# Design review: an antibody Fv against the KH domain of human Far upstream element-binding protein 1

Target sequence: NEGIDVPIPRFAVGIVIGRNGEMIKKIQNDAGVRIQFKPDDGTTPERIAQITGPPDRCQHAAEII

Starting Fv, with its heavy (H:) and light (L:) chains each numbered sequentially: VH: EVQLVQSGAEVKKPGSSVKVSCKASGGTFSDLVISWVRQAPGQGLEWMGVIFPLVGHANYAQKFQGRVTITADESTSTAYMELSSLRSEDTAVYYCARTKIILLKLNTEAYWGQGTLVTVSS VL: NFMLTQPHSVSESPGKTVTISCTRSSGSIGSNGVQWYQQRPGSAPTTVIYDNSKRASGVPDRFSGSIDSSSNSASLTISGLKTEDEADYYCQSFSFSKAAAVFGGGTKLTVL

Folding the sequences together gives this model.
Amino acid sequence: NEGIDVPIPRFAVGIVIGRNGEMIKKIQNDAGVRIQFKPDDGTTPERIAQITGPPDRCQHAAEII
Amino acid sequence: EVQLVQSGAEVKKPGSSVKVSCKASGGTFSDLVISWVRQAPGQGLEWMGVIFPLVGHANYAQKFQGRVTITADESTSTAYMELSSLRSEDTAVYYCARTKIILLKLNTEAYWGQGTLVTVSS
Amino acid sequence: NFMLTQPHSVSESPGKTVTISCTRSSGSIGSNGVQWYQQRPGSAPTTVIYDNSKRASGVPDRFSGSIDSSSNSASLTISGLKTEDEADYYCQSFSFSKAAAVFGGGTKLTVL
Repeated sequence: NEGIDVPIPRFAVGIVIGRNGEMIKKIQNDAGVRIQFKPDDGTTPERIAQITGPPDRCQHAAEII
Repeated sequence: EVQLVQSGAEVKKPGSSVKVSCKASGGTFSDLVISWVRQAPGQGLEWMGVIFPLVGHANYAQKFQGRVTITADESTSTAYMELSSLRSEDTAVYYCARTKIILLKLNTEAYWGQGTLVTVSS
Repeated sequence: NFMLTQPHSVSESPGKTVTISCTRSSGSIGSNGVQWYQQRPGSAPTTVIYDNSKRASGVPDRFSGSIDSSSNSASLTISGLKTEDEADYYCQSFSFSKAAAVFGGGTKLTVL
């Protein structure tokens, strides 16, 4: 149950998610992790992507992003 | 293969605006990142700004902030660059160039439009 | 942001090898990917190298790109020079996180 947080520029969140969530699903499957964006109030310049899984897979997913 | 076709040359008066189009064919338009770059006679390439059509986000070089607007129309696979308050110094060839987004990386080769000459004279 | 600095001009004889440098002022060269464009007189630029060292489609293998971390520079190397290689060459890097591109000032290659 390990994980890391990756800051993502707000404009790029839609790119990471992709149309109908296809890109984020692909990243999760390819790296073997789960990725969730932390809730926020809409005012921050970055969103936080929480990546959960084995440490080496989380690092790999972060490098993909 | 993706091709970029730009609108034709324009002659404009100082103080007016110009809107140059850039139609992308081939590939998926929303996967593209489209930059606008100009080149004054005898000068180098000058980046003006970029748009990410997937998310509708545009960013501009500081020099052009307030005068340039870059938009995209996914339904026609066309990007637009509009430059207002034209001066003689804005005479240049305006290029669009595109790359493809892969996992938040711009690690594909860029393709360039043919260029659009905009001449600003009284 | 950072700047990319190129020599104004380089020249070399047909059949020889030339290297065009691109030095980054701050931050690590290559971290954002370095592109190299060729522009012949009267024509739009075309891509020769992208992502530091990858050749674009149709570009002969005598064109190569490399990164030198110690001098914080990228290089475009053209071996077996041909007269058709005479052109302006630009390096460029794009910061995805800042959504901004930076171009070098360009290098005029003359093939004597």

All structures and binding changes described here were computed predictions, not measurements.

## Design 1

Tyrosine went in place of H:Ile102, a CDR-H3 residue with no steady target contact. As for binding, it was predicted to improve, and this became the working design. The tyrosine only grazed the target's Met23, while H:Leu104 lost its packing on target Ile15, so the contacts did not explain the gain.

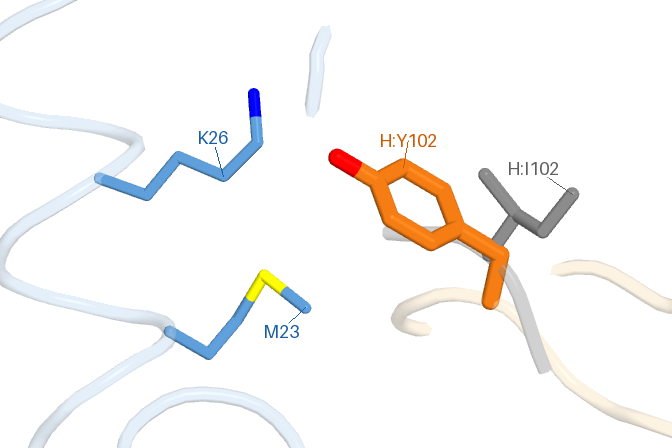
Tyrosine (orange) in place of H:Ile102 (gray), with target Met23 and Lys26 (blue). In every panel, a dashed line is a polar contact in that particular model; the text goes by what most predictions agree on, which may be fewer bonds.

## Design 2

Tyrosine went in place of H:Phe29, aspartate in place of H:Ser30 and isoleucine in place of L:Ala99. The phenylalanine had made no steady contact, the serine had brushed target Arg19, and the alanine had rested against target Phe11. Here is what these did: they lowered predicted affinity sharply, and were dropped. No reliable pose emerged, and no single replacement could be blamed.

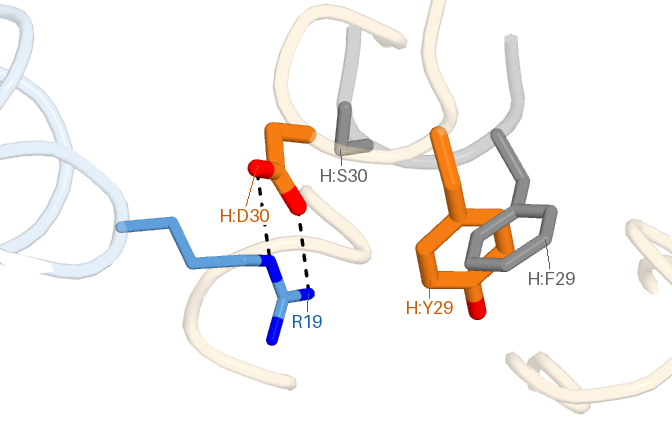
Aspartate in place of H:Ser30 and tyrosine in place of H:Phe29, with target Arg19.

## Design 3

This design put tyrosine in place of H:His57, which lay against target Phe11, plus isoleucine in place of H:Ala110 and arginine in place of L:Gly30, neither in steady contact. With these installed, the binder was predicted to be about equivalent, and none was kept. The tyrosine still met Phe11, suggesting that either ring suited it, and H:Leu104 regained target Ile15.

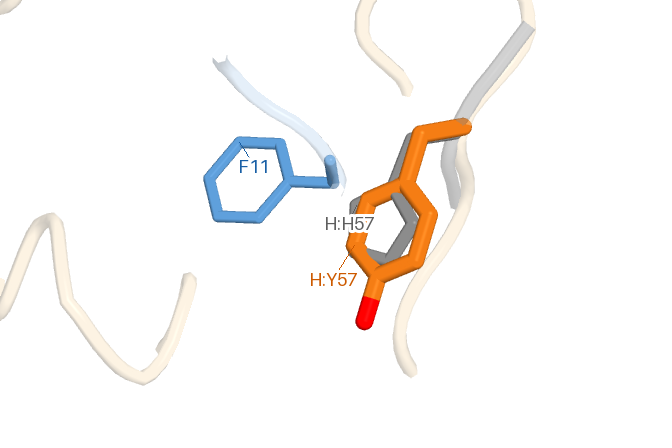
Tyrosine in place of H:His57, with target Phe11.

## Design 4

Tyrosine went in place of H:Ser30, phenylalanine in place of H:Leu103 and glutamine in place of L:Ala99. On the target, the serine had skimmed Arg19, the leucine had covered Met23, Ile27 and Ile64, and the alanine had met Phe11. As for this set, modelled binding ended up far worse, and it was discarded. The pose was uncertain; since all three side chains grew, crowding was plausible.

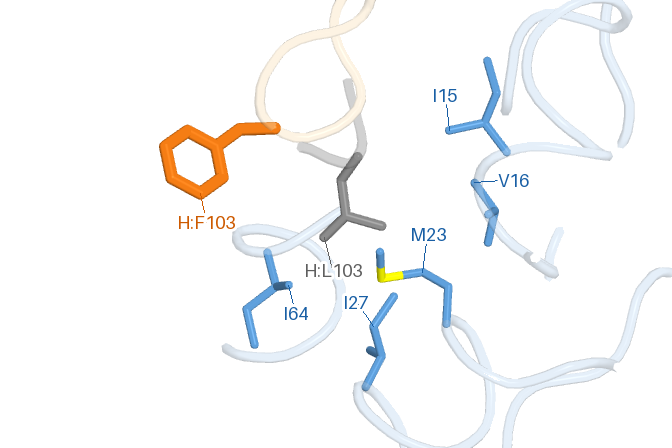
Phenylalanine in place of H:Leu103, with target Met23, Ile27 and Ile64.

## Design 5

The sole replacement was tryptophan in place of L:Ala99, the CDR-L3 neighbour of target Phe11. It cut predicted affinity steeply, so alanine stayed. No dependable pose remained, perhaps because the large indole could not fit beside Phe11 in this design.

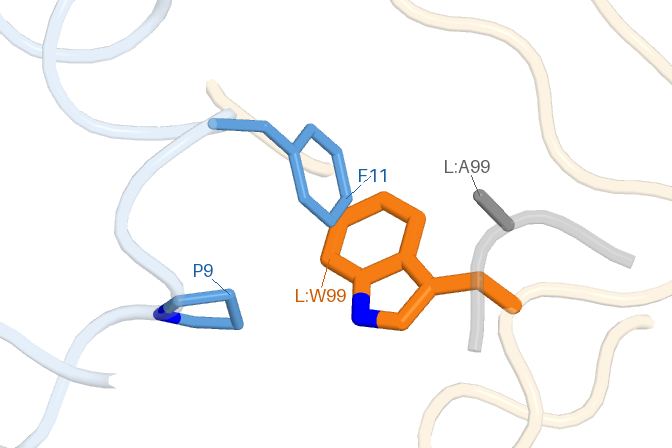
Tryptophan in place of L:Ala99, with target Pro9 and Phe11.

## Design 6

Leucine went in place of L:Phe96, which sat against target Phe11 and Ala12, and arginine in place of L:Ser97, which grazed target Pro9 and Phe11. With both installed, predicted binding was comparable, and the working design stood. In a shifted pose, the arginine hydrogen-bonded to the target's Pro7 backbone and lay along Pro9, but the leucine made only glancing contacts. Heavy-chain contacts also rearranged, so gains and losses may have cancelled.

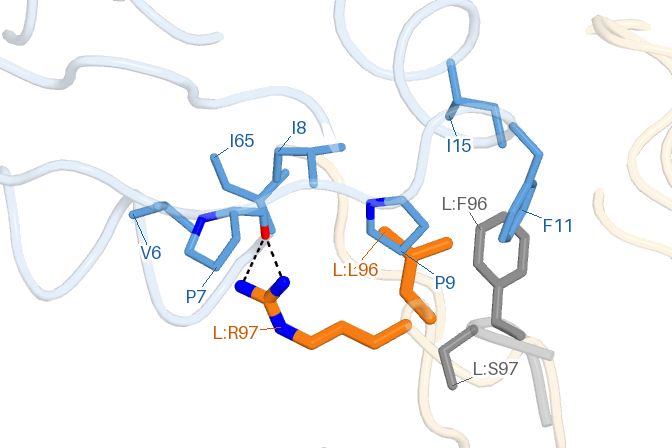
Arginine in place of L:Ser97 and leucine in place of L:Phe96, with target Pro7, Pro9 and Phe11.

## Design 7

Methionine went in place of H:His57, beside target Phe11, and phenylalanine in place of H:Leu103, on target Met23, Ile27 and Ile64. As for this pair, the binder was expected to bind far worse, and both were dropped. No trustworthy pose resulted. Design 4 shared the phenylalanine, which cast suspicion on bulk at H:103 without isolating it.

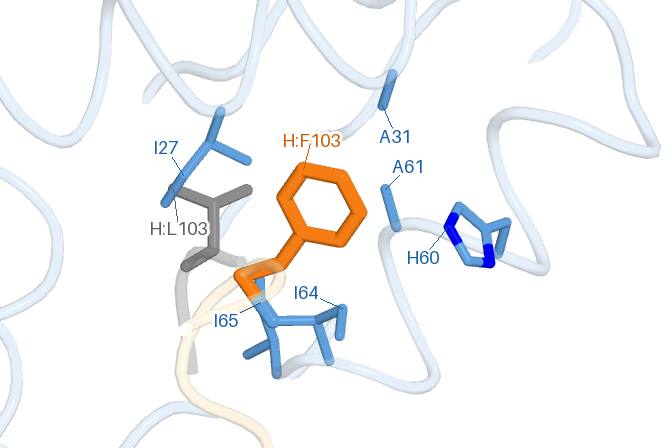
Phenylalanine in place of H:Leu103, the old binder overlaid on the new pose, with target Ile27 and Ile64.

## Design 8

CDR-H1 took lysine in place of H:Phe29 and glutamate in place of H:Ser30; only the serine had brushed the target, at Arg19. CDR-H3 took tryptophan in place of H:Leu103, on target Met23, Ile27 and Ile64, and phenylalanine in place of H:Leu104, on target Ile8, Val16 and Ile65. Together they greatly lowered computed affinity and were discarded. The binder could not be placed reliably, possibly because two aromatics overfilled that aliphatic surface.

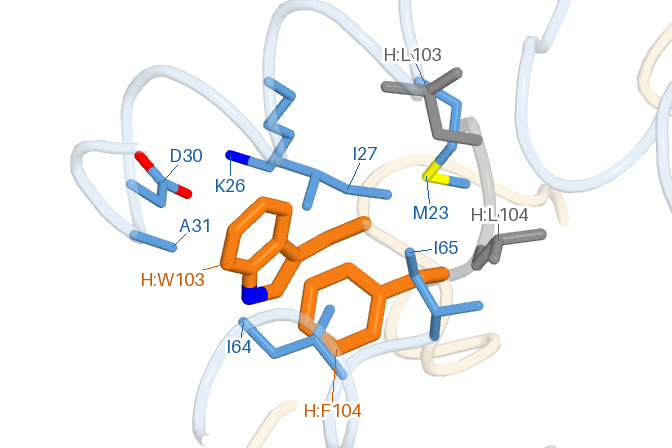
Tryptophan in place of H:Leu103 and phenylalanine in place of H:Leu104, the old binder overlaid on the new pose, with target Met23, Ile27, Ile64 and Ile65.

## Design 9

Tyrosines went in place of H:Leu32, which had no steady contact, and H:His57, beside target Phe11. Glycine went in place of H:Leu103, removing the side chain on target Met23, Ile27 and Ile64. With these installed, the binder was predicted to be far superior and became the working design.

The glycine only skimmed that patch, but H:Tyr102 now reached target Lys26, H:Phe52 reached target Ile15, and H:Leu54 traded Ile15 for target Gly18. L:Phe96 loosened from target Phe11 and Ala12. Small, flexible glycine may have let the loop settle better, though its contribution was not isolated.

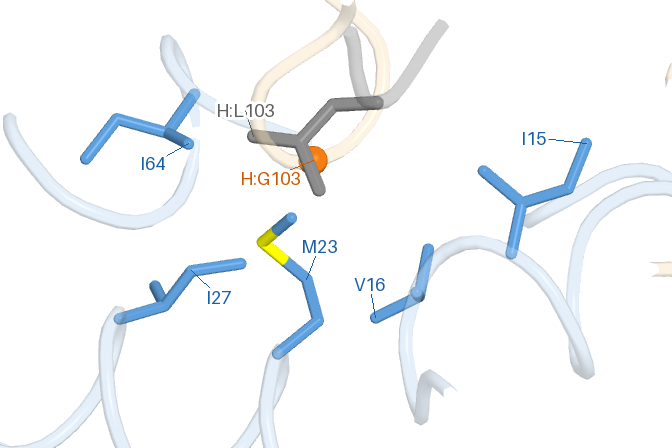
Glycine in place of H:Leu103, with target Ile15, Met23, Ile27 and Ile64.

## Design 10

Asparagine went in place of H:Ile101, which leaned on target Ile15, and isoleucine in place of L:Ser97, which grazed target Pro9 and Phe11. As for these replacements, modelled binding ended up much as before, and neither was kept. The polar asparagine made only faint contacts, perhaps offset by the new isoleucine meeting Pro9 and L:Phe96 meeting Ile15.

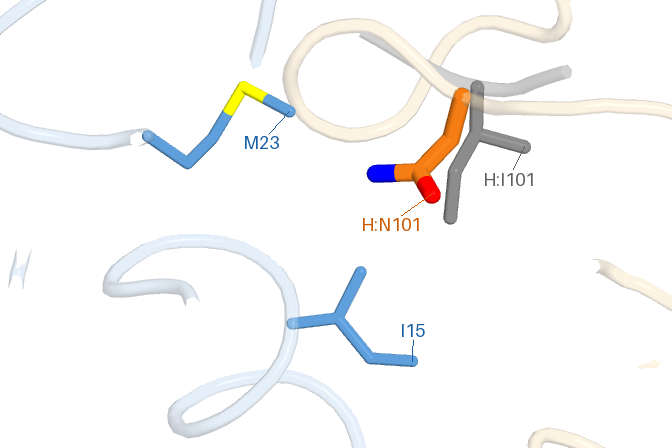
Asparagine in place of H:Ile101, with target Ile15 and Met23.

## Design 11

Tyrosine went in place of L:Ser97, lightly touching target Pro9 and Phe11, and phenylalanine in place of L:Ala99, against Phe11. They left predicted affinity about unchanged and were not adopted. The tyrosine found no steady partner, and contacts elsewhere were both gained and lost. The phenylalanine still met Phe11, so L:99 could accept a ring in this setting.

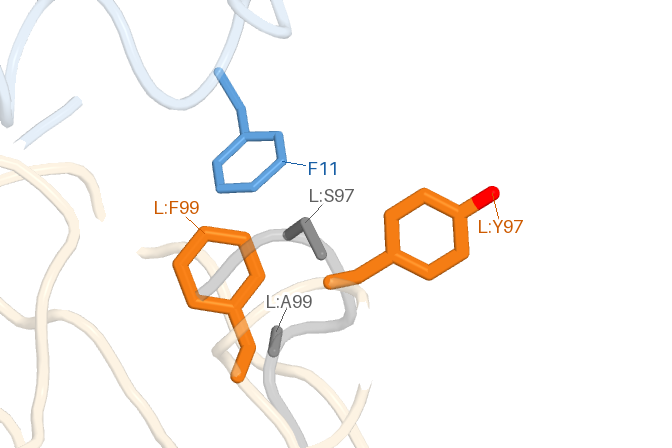
Phenylalanine in place of L:Ala99 and tyrosine in place of L:Ser97, the old binder overlaid on the new pose, with target Phe11.

## Design 12

Serine went in place of H:Phe52, which spanned target Phe11 and Ile15, and histidine in place of H:Lys105, which lay against target Ile64. With both installed, the binder was predicted to be far inferior and was set aside. No credible pose remained. Losing the ring over two hydrophobic residues was a likely cause, although the histidine may have contributed.

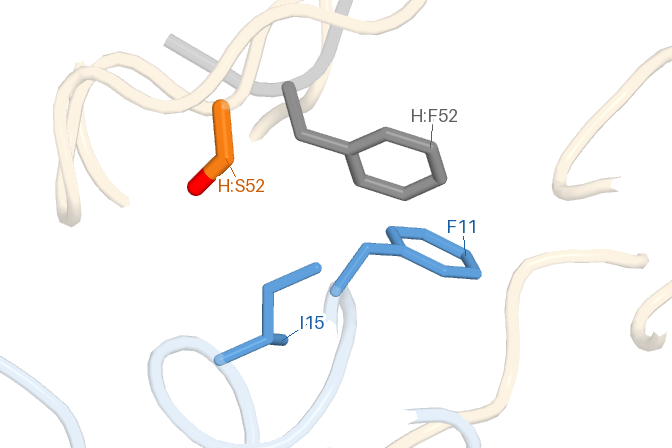
Serine in place of H:Phe52, with target Phe11 and Ile15.

## Design 13

Valine went in place of H:Lys105, on target Ile64, and methionine in place of L:Phe96, which brushed target Pro9 and Phe11. As for this pair, computed binding was about the same, and the working design stood. Methionine grazed Phe11 and valine kept the Ile64 contact, suggesting that it needed hydrocarbon rather than charge.

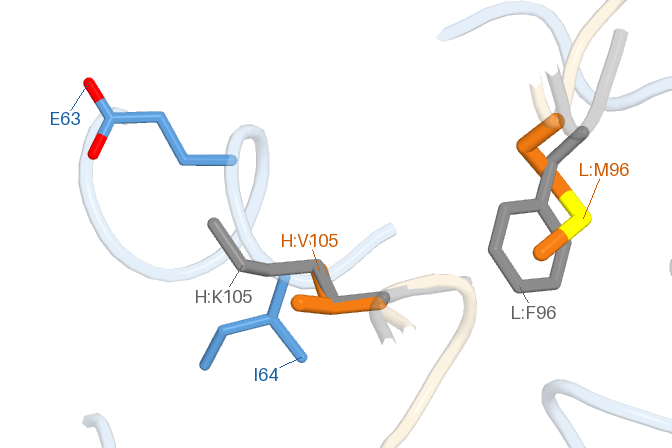
Valine in place of H:Lys105 and methionine in place of L:Phe96, with target Glu63 and Ile64.

## Design 14

Arginine went in place of L:Ser97, which skimmed target Pro9 and Phe11, and isoleucine in place of L:Ala100, which had no steady contact. Here is what they did: they raised predicted affinity slightly, and both were carried forward. The arginine lay along Pro9 and hydrogen-bonded to the target backbone at Pro7 and Ile65. Those bonds may have helped, though an indirect effect of the noncontacting isoleucine remained possible.

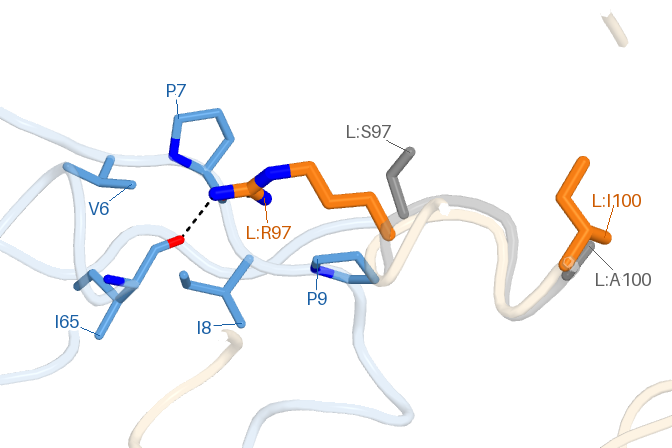
Arginine in place of L:Ser97 and isoleucine in place of L:Ala100, with target Pro7, Pro9 and Ile65.

## Design 15

Alanine went in place of H:Thr99 and valine in place of L:Ser95, neither in steady contact with the target. With these installed, the binder was modelled as slightly superior and became the working design. H:Leu54 regained target Gly18, lost in design 14, but neither new residue engaged the target, leaving the reason unclear.

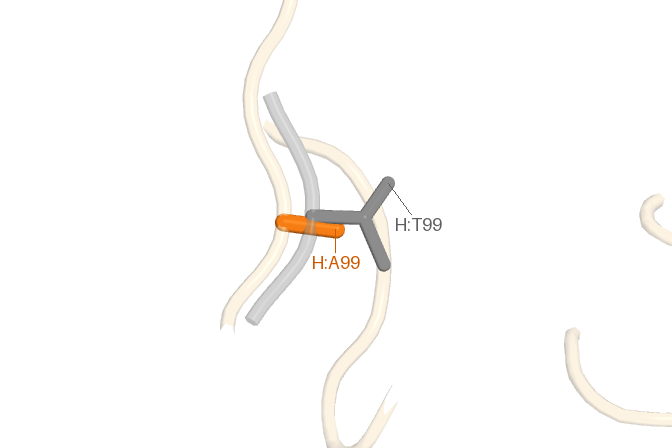
Alanine in place of H:Thr99, with no target residue near enough to draw.

## Design 16

Leucine went in place of H:Tyr32, aspartate in place of H:Gly56, isoleucine in place of H:Tyr102 and leucine in place of H:Gly103. The first two positions had no steady contact and H:Gly103 only light ones, whereas H:Tyr102 by now covered target Met23, Lys26, Ile27 and Ile64 and hydrogen-bonded to target Asp30. As for this set, predicted binding ended up worse, and it was dropped.

H:Leu103 reoccupied its hydrophobic patch, but H:Ile102 held nothing steadily. Losing the tyrosine's packing and hydrogen bond probably outweighed the gains, which included a salt bridge from L:Arg97 to target Glu46, but the four effects were not separated.

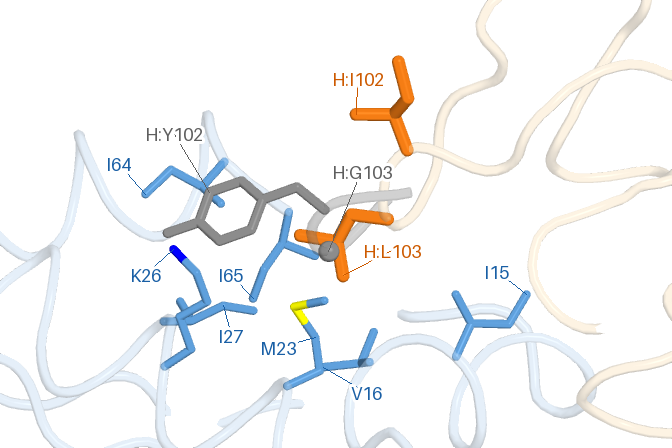
Leucine in place of H:Gly103 and isoleucine in place of H:Tyr102, with target Met23, Lys26, Ile27 and Ile64.

## Design 17

Alanine went in place of H:Val33, valine in place of H:Ile101, isoleucine in place of H:Asn107 and leucine in place of L:Lys98. Only H:Ile101 had held a steady contact, with target Ile15. Together they raised expected affinity slightly, and all were kept. The new valine merely grazed target Ile15 and Met23, the others made no steady contact, and H:Leu54 left target Gly18, so the gain went unexplained.

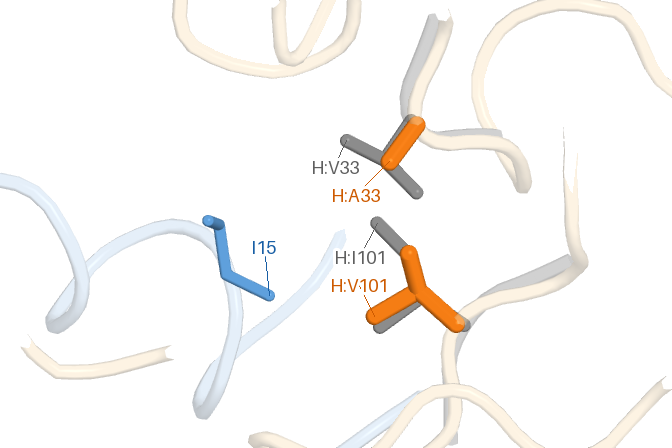
Valine in place of H:Ile101 and alanine in place of H:Val33, with target Ile15.

## What this target wanted

Design 17 was the best overall, with a confidently modelled interface and far better predicted binding than the start. It combined the replacements from designs 1, 9, 14, 15 and 17.

Final sequence: VH: EVQLVQSGAEVKKPGSSVKVSCKASGGTFSDYAISWVRQAPGQGLEWMGVIFPLVGYANYAQKFQGRVTITADESTSTAYMELSSLRSEDTAVYYCARAKVYGLKLITEAYWGQGTLVTVSS VL: NFMLTQPHSVSESPGKTVTISCTRSSGSIGSNGVQWYQQRPGSAPTTVIYDNSKRASGVPDRFSGSIDSSSNSASLTISGLKTEDEADYYCQSFVFRLAIAVFGGGTKLTVL

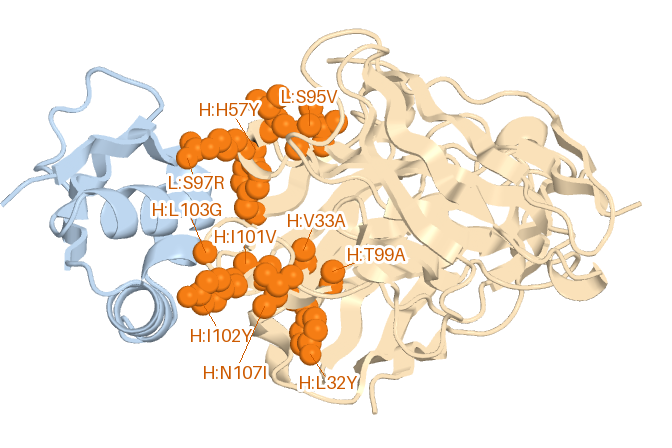
The final complex, with the target pale blue, the binder pale orange and side chains that differ from the start as orange spheres.

The predictions favored a CDR-H3 that covered the target's hydrophobic face: tyrosine at H:102, packing across Met23, Lys26, Ile27 and Ile64 and hydrogen-bonding to Asp30, followed by glycine at H:103. Aliphatic H:Leu104 sat among target Ile8, Ala12, Ile15, Val16 and Ile65, with a backbone hydrogen bond to Ile64. At H:105, either lysine or valine supplied hydrocarbon for Ile64.

They also favored rings at H:52 and H:57 around target Phe11, with H:Val55 and L:Phe96 against target Ile15. Polar contacts completed the modelled interface: H:Ser30 and H:Glu74 held target Arg19, and the long L:Arg97 reached the target backbone.

The predictions disfavored tryptophan at L:99, the only loss traced to a single replacement. They also went against combinations that put an aromatic at H:103, removed H:Phe52 or H:Tyr102, or enlarged H:Ser30.